Engineer: The target is a TetR-like C-terminal domain-containing protein from Catenulispora: TIPDPFTALVAELTDFQRGVSRPGRLSLVGTMLQENTDPQVQQRYQARVIHPRRHRITAILQAAQALGQIDHDADLTLAVPMCTGTWYGRALAGDPIPTDWPTRTATLVWRALGGEAREAQS

The starting antibody Fv is: VH: EVQLVESGGGLVQPGGSLRLSCVASGFYLYYYDFNWVRQAPGKGLEWLSYIDAGGDYTYYADSVKGRFTISRDNAKNSMYLQMNSLRAEDTAVYYCVRRPRDLFSDFDYRDFHSWGQGTLVTVSS VL: DIVMTQSPLSLPVTPGEPASISCRSSQSLLFLGINELDWYLQKPGQSPQLLIYLASNRASGVPDRFSGSGSGTDFTLKISRVEAEDVGVYYCMQSLTTYTFGQGTRLEIK

A model of the two together, with the target as the first chain:
Amino acid sequence: TIPDPFTALVAELTDFQRGVSRPGRLSLVGTMLQENTDPQVQQRYQARVIHPRRHRITAILQAAQALGQIDHDADLTLAVPMCTGTWYGRALAGDPIPTDWPTRTATLVWRALGGEAREAQS
Amino acid sequence: EVQLVESGGGLVQPGGSLRLSCVASGFYLYYYDFNWVRQAPGKGLEWLSYIDAGGDYTYYADSVKGRFTISRDNAKNSMYLQMNSLRAEDTAVYYCVRRPRDLFSDFDYRDFHSWGQGTLVTVSS
Amino acid sequence: DIVMTQSPLSLPVTPGEPASISCRSSQSLLFLGINELDWYLQKPGQSPQLLIYLASNRASGVPDRFSGSGSGTDFTLKISRVEAEDVGVYYCMQSLTTYTFGQGTRLEIK
Repeated sequence: TIPDPFTALVAELTDFQRGVSRPGRLSLVGTMLQENTDPQVQQRYQARVIHPRRHRITAILQAAQALGQIDHDADLTLAVPMCTGTWYGRALAGDPIPTDWPTRTATLVWRALGGEAREAQS
Repeated sequence: EVQLVESGGGLVQPGGSLRLSCVASGFYLYYYDFNWVRQAPGKGLEWLSYIDAGGDYTYYADSVKGRFTISRDNAKNSMYLQMNSLRAEDTAVYYCVRRPRDLFSDFDYRDFHSWGQGTLVTVSS
Repeated sequence: DIVMTQSPLSLPVTPGEPASISCRSSQSLLFLGINELDWYLQKPGQSPQLLIYLASNRASGVPDRFSGSGSGTDFTLKISRVEAEDVGVYYCMQSLTTYTFGQGTRLEIK
């Protein structure tokens, strides 16, 4: 059950930040992007690390659509990577990642995906 | 919580067939990997078969390869084990077991670990 | 095939005393910095239940007297003070490829 999709997204991104911040994890992301990385290792990484979180975030955003909290026709294909992508963008730039990154990111995503009538009228 | 309920066990003669079902309930995602594990009376646990969340990859223990087939129907939150050419040594309680998928997340392990109650298969003449 | 070996296979314990169970794998279970090793308890007449996941993390509702440690090929489950409700068979299990269980350790109150 996803009774409050916004709160669920904040919790998901908090868990993401914790997981990716453990020693060696960002270096592993870099390794998985290399062209010469063993395809079987890449496939296991995708199945065990990438796809499960993508699926949970997708389910959260779909619940938000069903409740009318974001546009019913929002582009979830791009919205899902937007949720985690801001963390990687700051990390690559060498910028500090704020402790409230999960809430601020979820807020930006809601605004980007909110019903145009609700966001356009404010 | 997620519940796993196995069914389809029973008494069958050697050489016969049975199809076990496992139904998940709740709103939790049906995109978990699943396994069948059995326990013969008085014995330890024996892994039998695996299917990934997408149904793209299946694996079998040598003891059942060629005789058992695992499948899933994600729309029905259900998983199946088709058992053919049954032998007396297949007598056991059969469990379906959800495996957490997300290696980097505490959510999957903290909140989503479960074994069903099991279903008894008896192969006897 | 990954072989999982538990020791001891039988463990009589006086209530209140510590207990320790060893699990060894034939290959390293370390993948991406994470040890893919779980511990289960099967109480009499019940399905197995998860105690420890990924070598050292307690599952929800598991008392803090249970702890897991180890890395690579050698893992240990410890119970700091055994209680009567801890009776049952303890299994380690690798999840690196598929599942493979240890033989089980039967913990009994003497």

Where do they meet?

Analyst: On a largely helical, arginine-rich surface. Heavy CDR3 reaches target Asp15, Arg48, Arg56 and a hydrophobic patch around Leu28 and Val49, while the light chain meets target Arg44. Numbering is sequential along each chain. Every structure and effect here comes from computed predictions of the interface, not from measurement.

Engineer: Are heavy F104Y, S105Y and D108Y likely to reinforce the interaction?

Analyst: No, they likely undermine it severely. Originally, heavy Phe104 covers the hydrophobic patch, heavy Ser105 hydrogen-bonds to target Asp15, and heavy Asp108 pairs with target Arg56. The variant cannot be placed reliably, so the cause is unclear. The start remains the baseline.

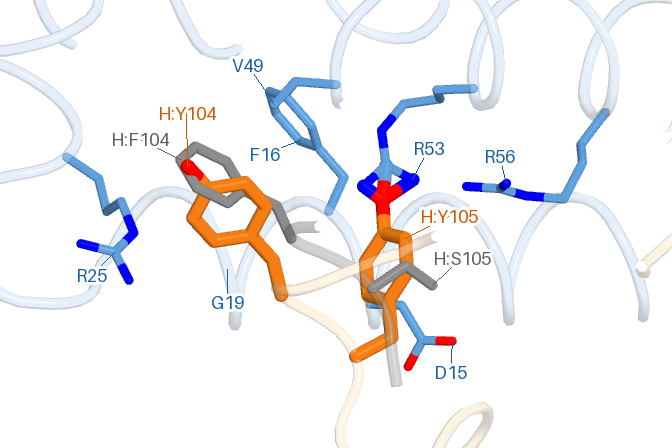
Heavy F104Y and S105Y near target Asp15, Arg25 and Val49, with old side chains gray, new ones orange and target residues blue. Throughout, dashed lines are the polar contacts of just the one model drawn; a bond that most other predictions lack is treated as absent in the text.

Engineer: Would heavy T58I, R101S and F104W be a step backward?

Analyst: No, a predicted step forward, and all three enter the baseline. Heavy Trp104 keeps target Arg25 and Val49 and trades Leu28 for Val20, Val29 and Tyr45, so its larger ring may fill the patch better. Heavy Ser101 retains the backbone hydrogen bond to target Arg48, and heavy Ile58 makes no lasting contact. Their individual contributions are unresolved.

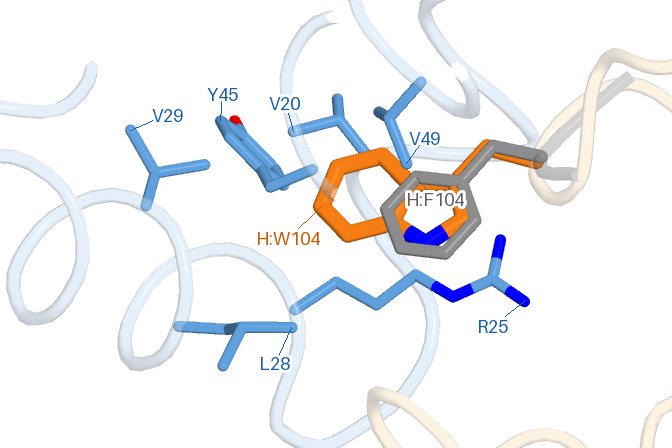
Heavy F104W with target Val20, Arg25, Val29, Tyr45 and Val49.

Engineer: Verdict on heavy Y31L and W104Y with light F31E?

Analyst: Predicted to be strongly detrimental. In the baseline, heavy Tyr31 rests on target Arg56 and Ala59, light Phe31 on target Arg44 and Tyr45, and heavy Trp104 on the patch. Lost aromatic surface is a plausible cause, but no dependable structure emerges.

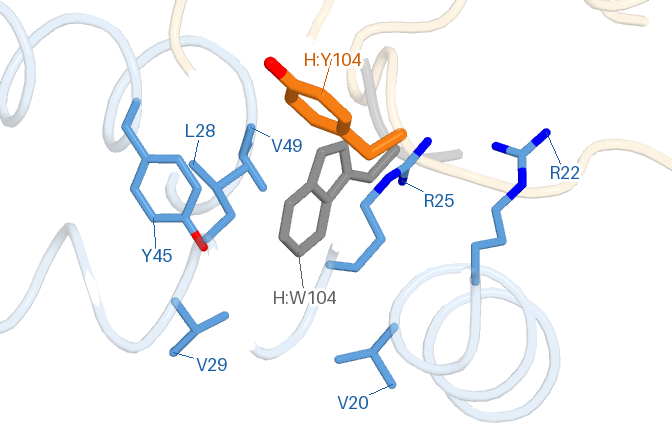
Heavy W104Y with target Arg25, Val29 and Tyr45.

Engineer: Is binding preserved with heavy Y28R, S101G, D102A and L103V?

Analyst: No, predicted binding falls sharply, and the binder's placement becomes uncertain. The edits remove the heavy Asp102 salt bridge to target Arg56, shorten heavy Leu103 against target Arg48, and replace the ring touching target Thr1. Glycine might also loosen the loop.

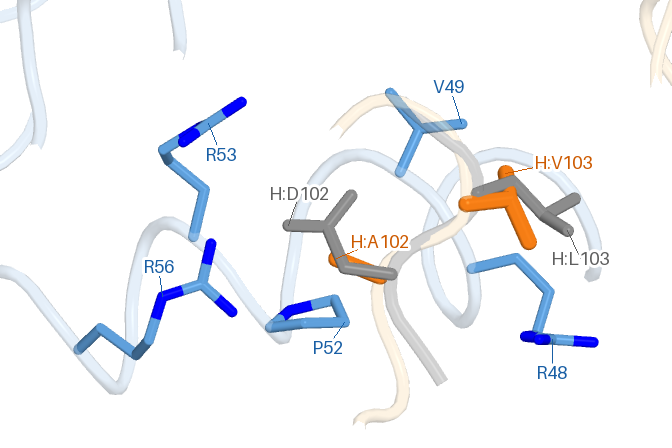
Heavy D102A and L103V with target Arg48, Pro52 and Arg56.

Engineer: Is the interaction likely to be reinforced by heavy D102Q, S105Y and F107N with light L96Y?

Analyst: No, likely much weakened. Heavy Gln102 touches target Arg56 without the salt bridge, and heavy positions 105 and 107 lose their hydrogen bonds to target Asp15. The binder shifts, and although light Tyr96 gains a backbone bond to target Arg48, heavy Ser101 and Leu103 lose theirs.

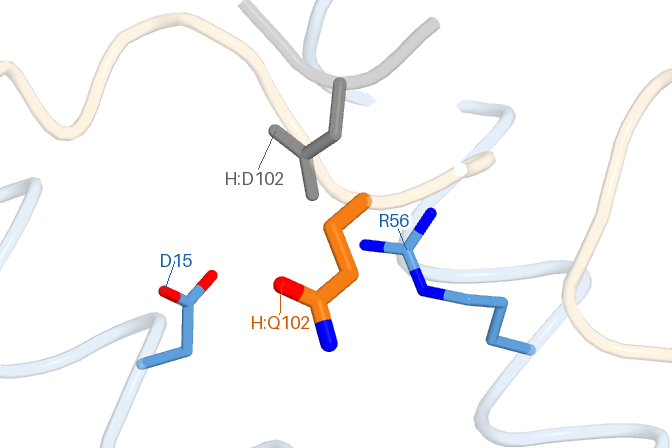
Heavy D102Q with target Asp15 and Arg56, the old binder overlaid on the new pose.

Engineer: Would heavy Y28H, Y30V and D106Q with light L96Q set the binder back?

Analyst: No, the prediction is more like standing still, so the baseline stays. Heavy Gln106 loses the salt bridge to target Arg22 but keeps the backbone bond to Asp15. Heavy His28 and light Gln96 give up hydrogen bonds yet, like heavy Val30, retain their packing, which may suffice.

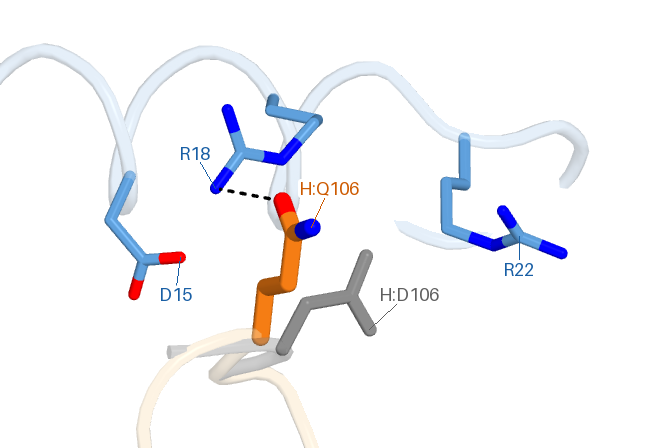
Heavy D106Q with target Asp15, Arg18 and Arg22.

Engineer: Verdict on heavy P100F with light I34F and T97Y?

Analyst: Beneficial as modelled, and all three carry forward. Light Tyr97 lies against target Arg44, which threonine only grazes. Heavy Phe100 and light Phe34 merely brush the target, while heavy Trp104 gains a backbone bond to target Arg25 and leaves Val20. Added packing or a loop freed of proline could be responsible.

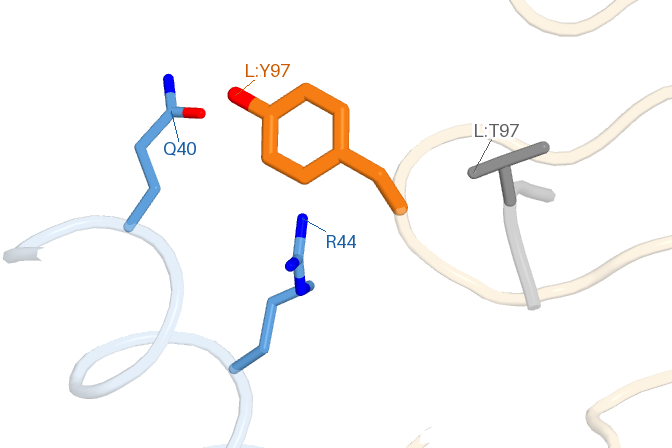
Light T97Y with target Gln40 and Arg44.

Engineer: Is binding preserved with heavy R99E, D102K and W104L?

Analyst: No, it is predicted to drop greatly, with no trustworthy arrangement. Heavy Asp102 pairs with target Arg53 and Arg56, which would probably repel lysine, and leucine offers the patch less surface than tryptophan. Any relief from removing heavy Arg99 beside target Arg48 apparently cannot compensate.

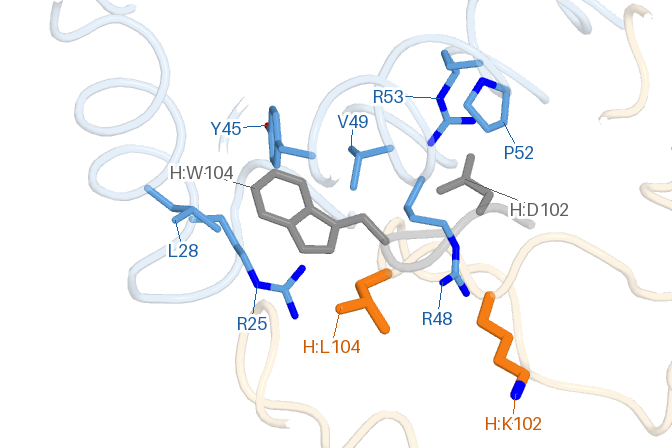
Heavy W104L and D102K with target Leu28, Val49 and Arg53.

Engineer: Are heavy D52S, Y57T and S101D likely to strengthen the interaction?

Analyst: No, they likely leave it as is, and they are not kept. Heavy Tyr57's contacts with target Gln43, Ala47 and His51 give way to a threonine hydrogen bond with target His55, which heavy Ser52 also touches. Heavy Asp101 retains the backbone bond to target Arg48. Gains and losses seem to cancel.

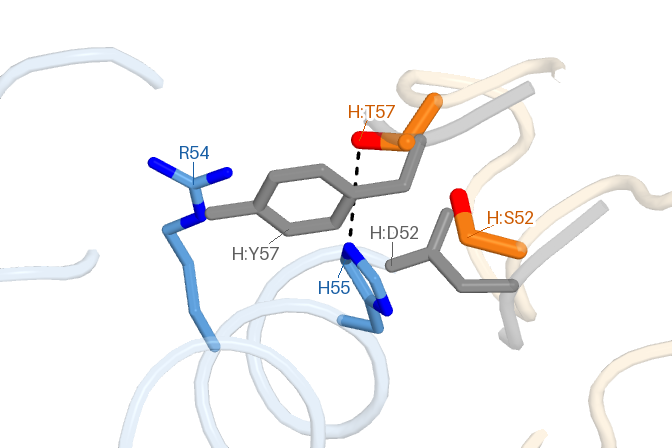
Heavy Y57T and D52S with target Arg54 and His55, the old binder overlaid on the new pose.

Engineer: Would heavy Y31E, A53T, S101G and W104Y be a step backward?

Analyst: Yes, predicted binding worsens greatly. Heavy Tyr104 keeps target Arg25 and Val49 but loses Leu28, Val29 and Tyr45, and heavy Glu31 leaves target Arg56. Heavy Gly101 keeps its backbone bond and heavy Thr53 hydrogen-bonds to target His55, but the lost packing probably dominates.

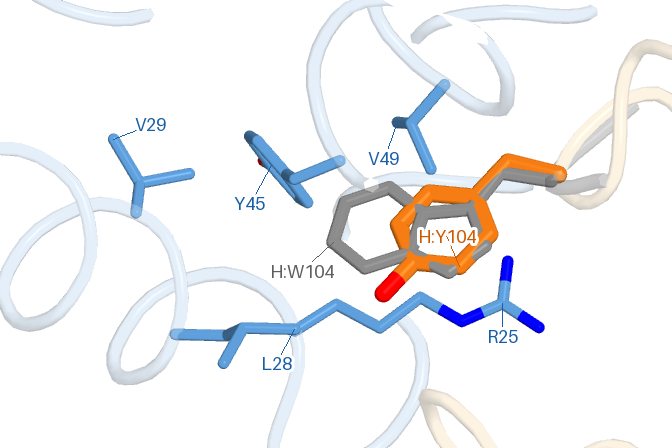
Heavy W104Y with target Leu28, Val29, Tyr45 and Val49.

Engineer: Verdict on heavy D106E, F107R and R110E?

Analyst: Neutral in the prediction, leaving the baseline unchanged. The longer heavy Glu106 pairs with target Arg25 as well as Arg22. Heavy Arg107 swaps ring packing for salt bridges to target Glu12 and Asp15, perhaps offset by repulsion from target Arg53 and Arg56. Heavy position 110 has no stable contact either way.

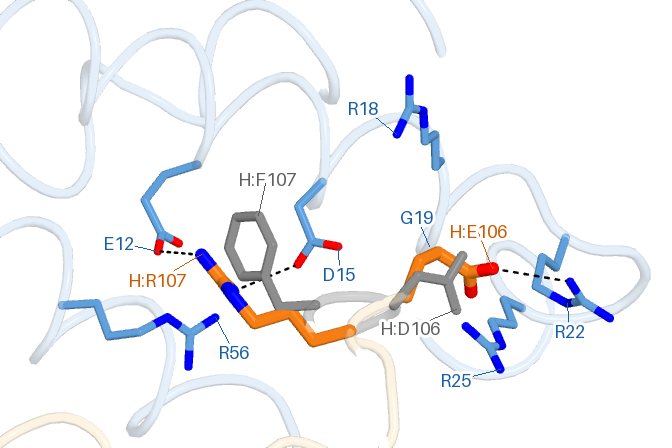
Heavy D106E and F107R with target Glu12, Asp15, Arg22 and Arg25.

Engineer: Is binding preserved with heavy Y57N plus light F31D and Y97F?

Analyst: No, predicted binding is reduced. Light Asp31 gains a salt bridge to target Arg44 but loses Tyr45, light Phe97 only skims target Arg44, and heavy Asn57 loses the tyrosine's contacts. A charge pair seems a poor exchange for that much packing.

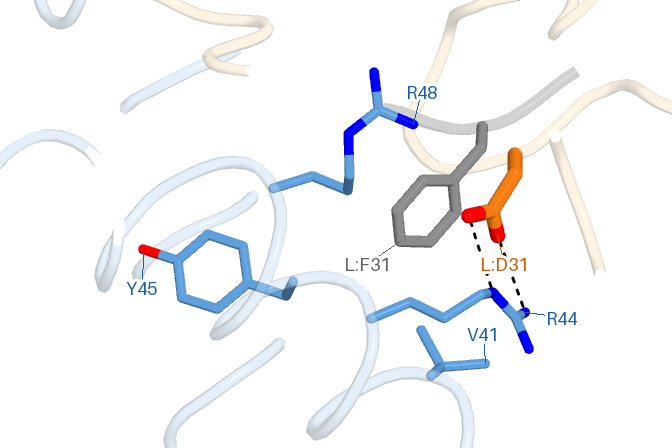
Light F31D with target Arg44 and Tyr45.

Engineer: Are heavy Y30G, L103S and S105D with light Y97V likely to reinforce the interaction?

Analyst: No, they likely undermine it badly. Three edits shrink side chains resting on target Ile2, Ala59, Arg48 and Arg44, and heavy Asp105 puts an acid where serine bonds to target Asp15. Both effects could hurt, but the new contacts are too uncertain to tell.

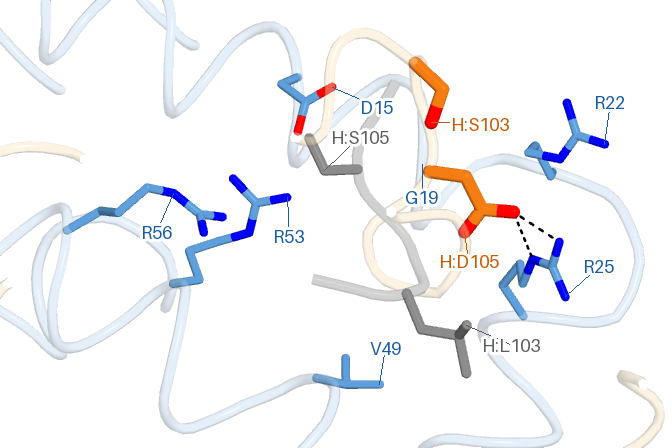
Heavy S105D and L103S with target Asp15, Val49 and Arg53.

Engineer: Would heavy Y57S and S105E with light F31V and S95E be a setback?

Analyst: Yes, a large predicted one. Heavy Glu105 and light Glu95 form salt bridges to target Arg56 and Arg48 respectively, but the former loses serine's hydrogen bond and sits near target Glu12 and Asp15, where repulsion is plausible. Heavy Ser57 disengages, and light Val31 misses target Tyr45.

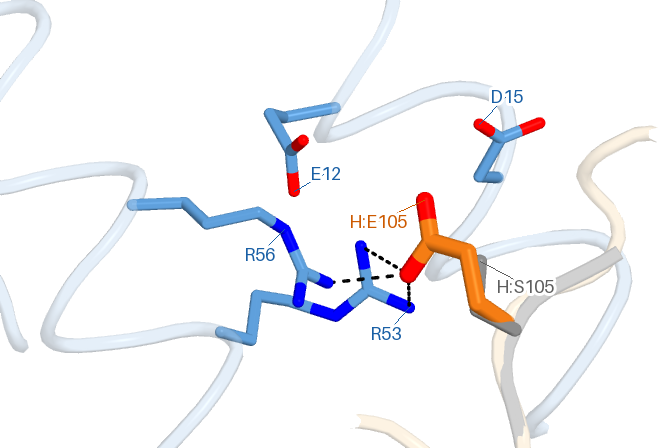
Heavy S105E with target Glu12, Asp15 and Arg56.

Engineer: Verdict on heavy Y30S, Y31F, D106E and F107R?

Analyst: Predicted beneficial, and all four join the baseline. Heavy Phe31, lacking the hydroxyl, adds hydrophobic target Ile2 and Ile60 to its Arg56 contact, while heavy Ser30 largely withdraws from target Ile2 and Ala59. Heavy Glu106 and Arg107 form the same salt bridges as in the earlier neutral variant. That suggests the CDR1 edits matter, though it does not isolate them.

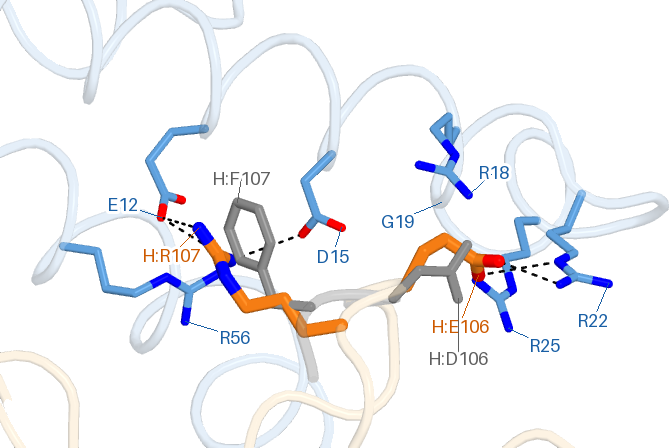
Heavy D106E and F107R with target Glu12, Asp15, Arg22 and Arg25.

Engineer: Is binding preserved with light F34M, S95Y and L96Y?

Analyst: No, it is expected to weaken. Light Tyr96 adds backbone bonds to target Arg44 and Arg48, and the other two positions remain marginal, so the local contacts don't explain it. Elsewhere, heavy-chain packing on target Thr1, Ile2 and His51 diminishes, which may contribute.

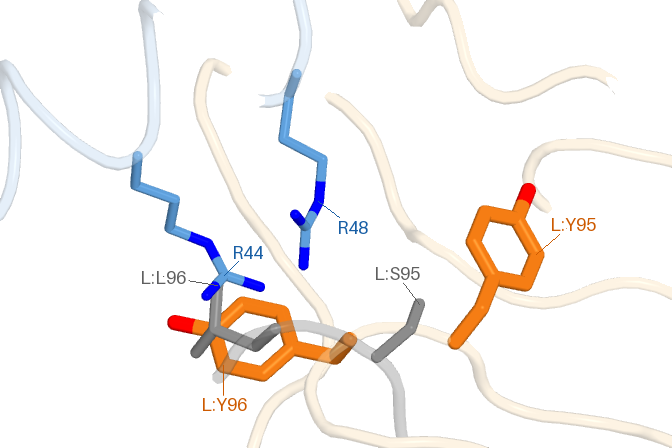
Light L96Y and S95Y with target Arg44 and Arg48.

Engineer: Are heavy S30V, F31L and A53Y with light L32W likely to reinforce the interaction?

Analyst: No, they likely weaken it greatly. Light Trp32 extends from target Leu28 to Met32 and Val41, and heavy Val30 and Tyr53 reach target His55. However, heavy Leu31 loses target Ile2 and Ile60, and heavy Asp56 loses its hydrogen bond to target His55. The added bulk may disturb the existing fit.

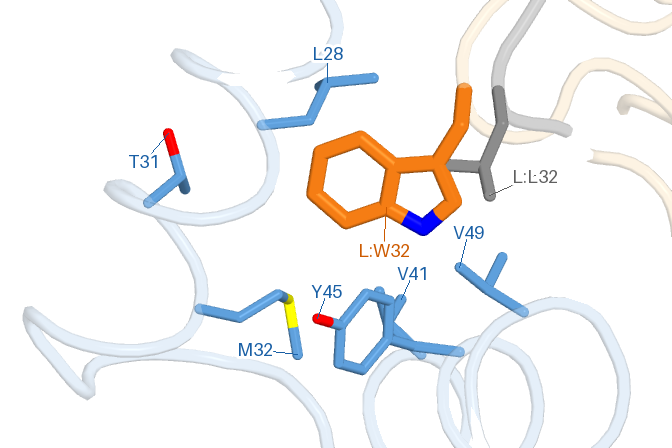
Light L32W with target Leu28, Met32 and Val41.

Engineer: Which design comes out best?

Analyst: The one carrying heavy Y30S, Y31F, T58I, P100F, R101S, F104W, D106E and F107R with light I34F and T97Y, predicted to bind far better than the start: VH: EVQLVESGGGLVQPGGSLRLSCVASGFYLSFYDFNWVRQAPGKGLEWLSYIDAGGDYIYYADSVKGRFTISRDNAKNSMYLQMNSLRAEDTAVYYCVRRFSDLWSERDYRDFHSWGQGTLVTVSS VL: DIVMTQSPLSLPVTPGEPASISCRSSQSLLFLGFNELDWYLQKPGQSPQLLIYLASNRASGVPDRFSGSGSGTDFTLKISRVEAEDVGVYYCMQSLYTYTFGQGTRLEIK

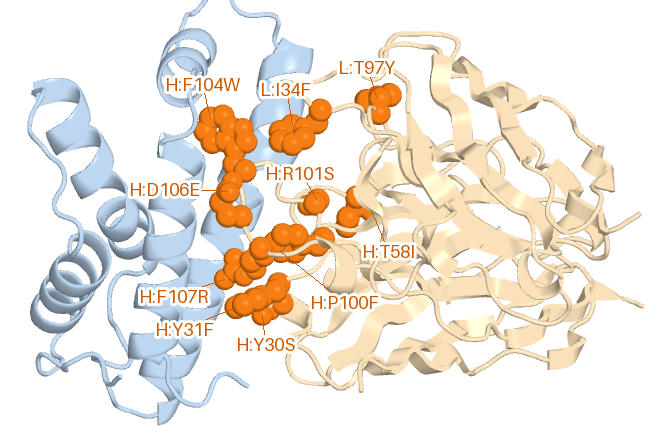
The whole final complex, target pale blue and binder pale orange, with side chains that differ from the start as orange spheres.

Engineer: What does this target want from a binder?

Analyst: The edits come in groups, so single-position preferences are inferences. The predictions favor an interface carried by heavy CDR3: Trp104 on the hydrophobic patch, acidic Asp102 against target Arg56, the backbones of heavy Ser101 and Leu103 bonded to target Arg48, and small, neutral heavy Ser105 beside target Asp15. Heavy positions 106 and 107 are more tolerant, and can take glutamate and arginine facing opposite charges.

Around that core they favor aromatic packing, with heavy Phe31 on target Ile2 and Ile60, and light Phe31 on target Arg44 and Tyr45. Heavy position 57 appears to need a side chain that stays engaged, as tyrosine and threonine do.

They disfavor shrinking heavy Leu103 or Trp104, removing the acid at heavy 102, placing bulk or an acid at heavy 105, and dropping the ring at position 31 of either binder chain. Despite the target's many arginines, new salt bridges do not appear to make up for lost packing.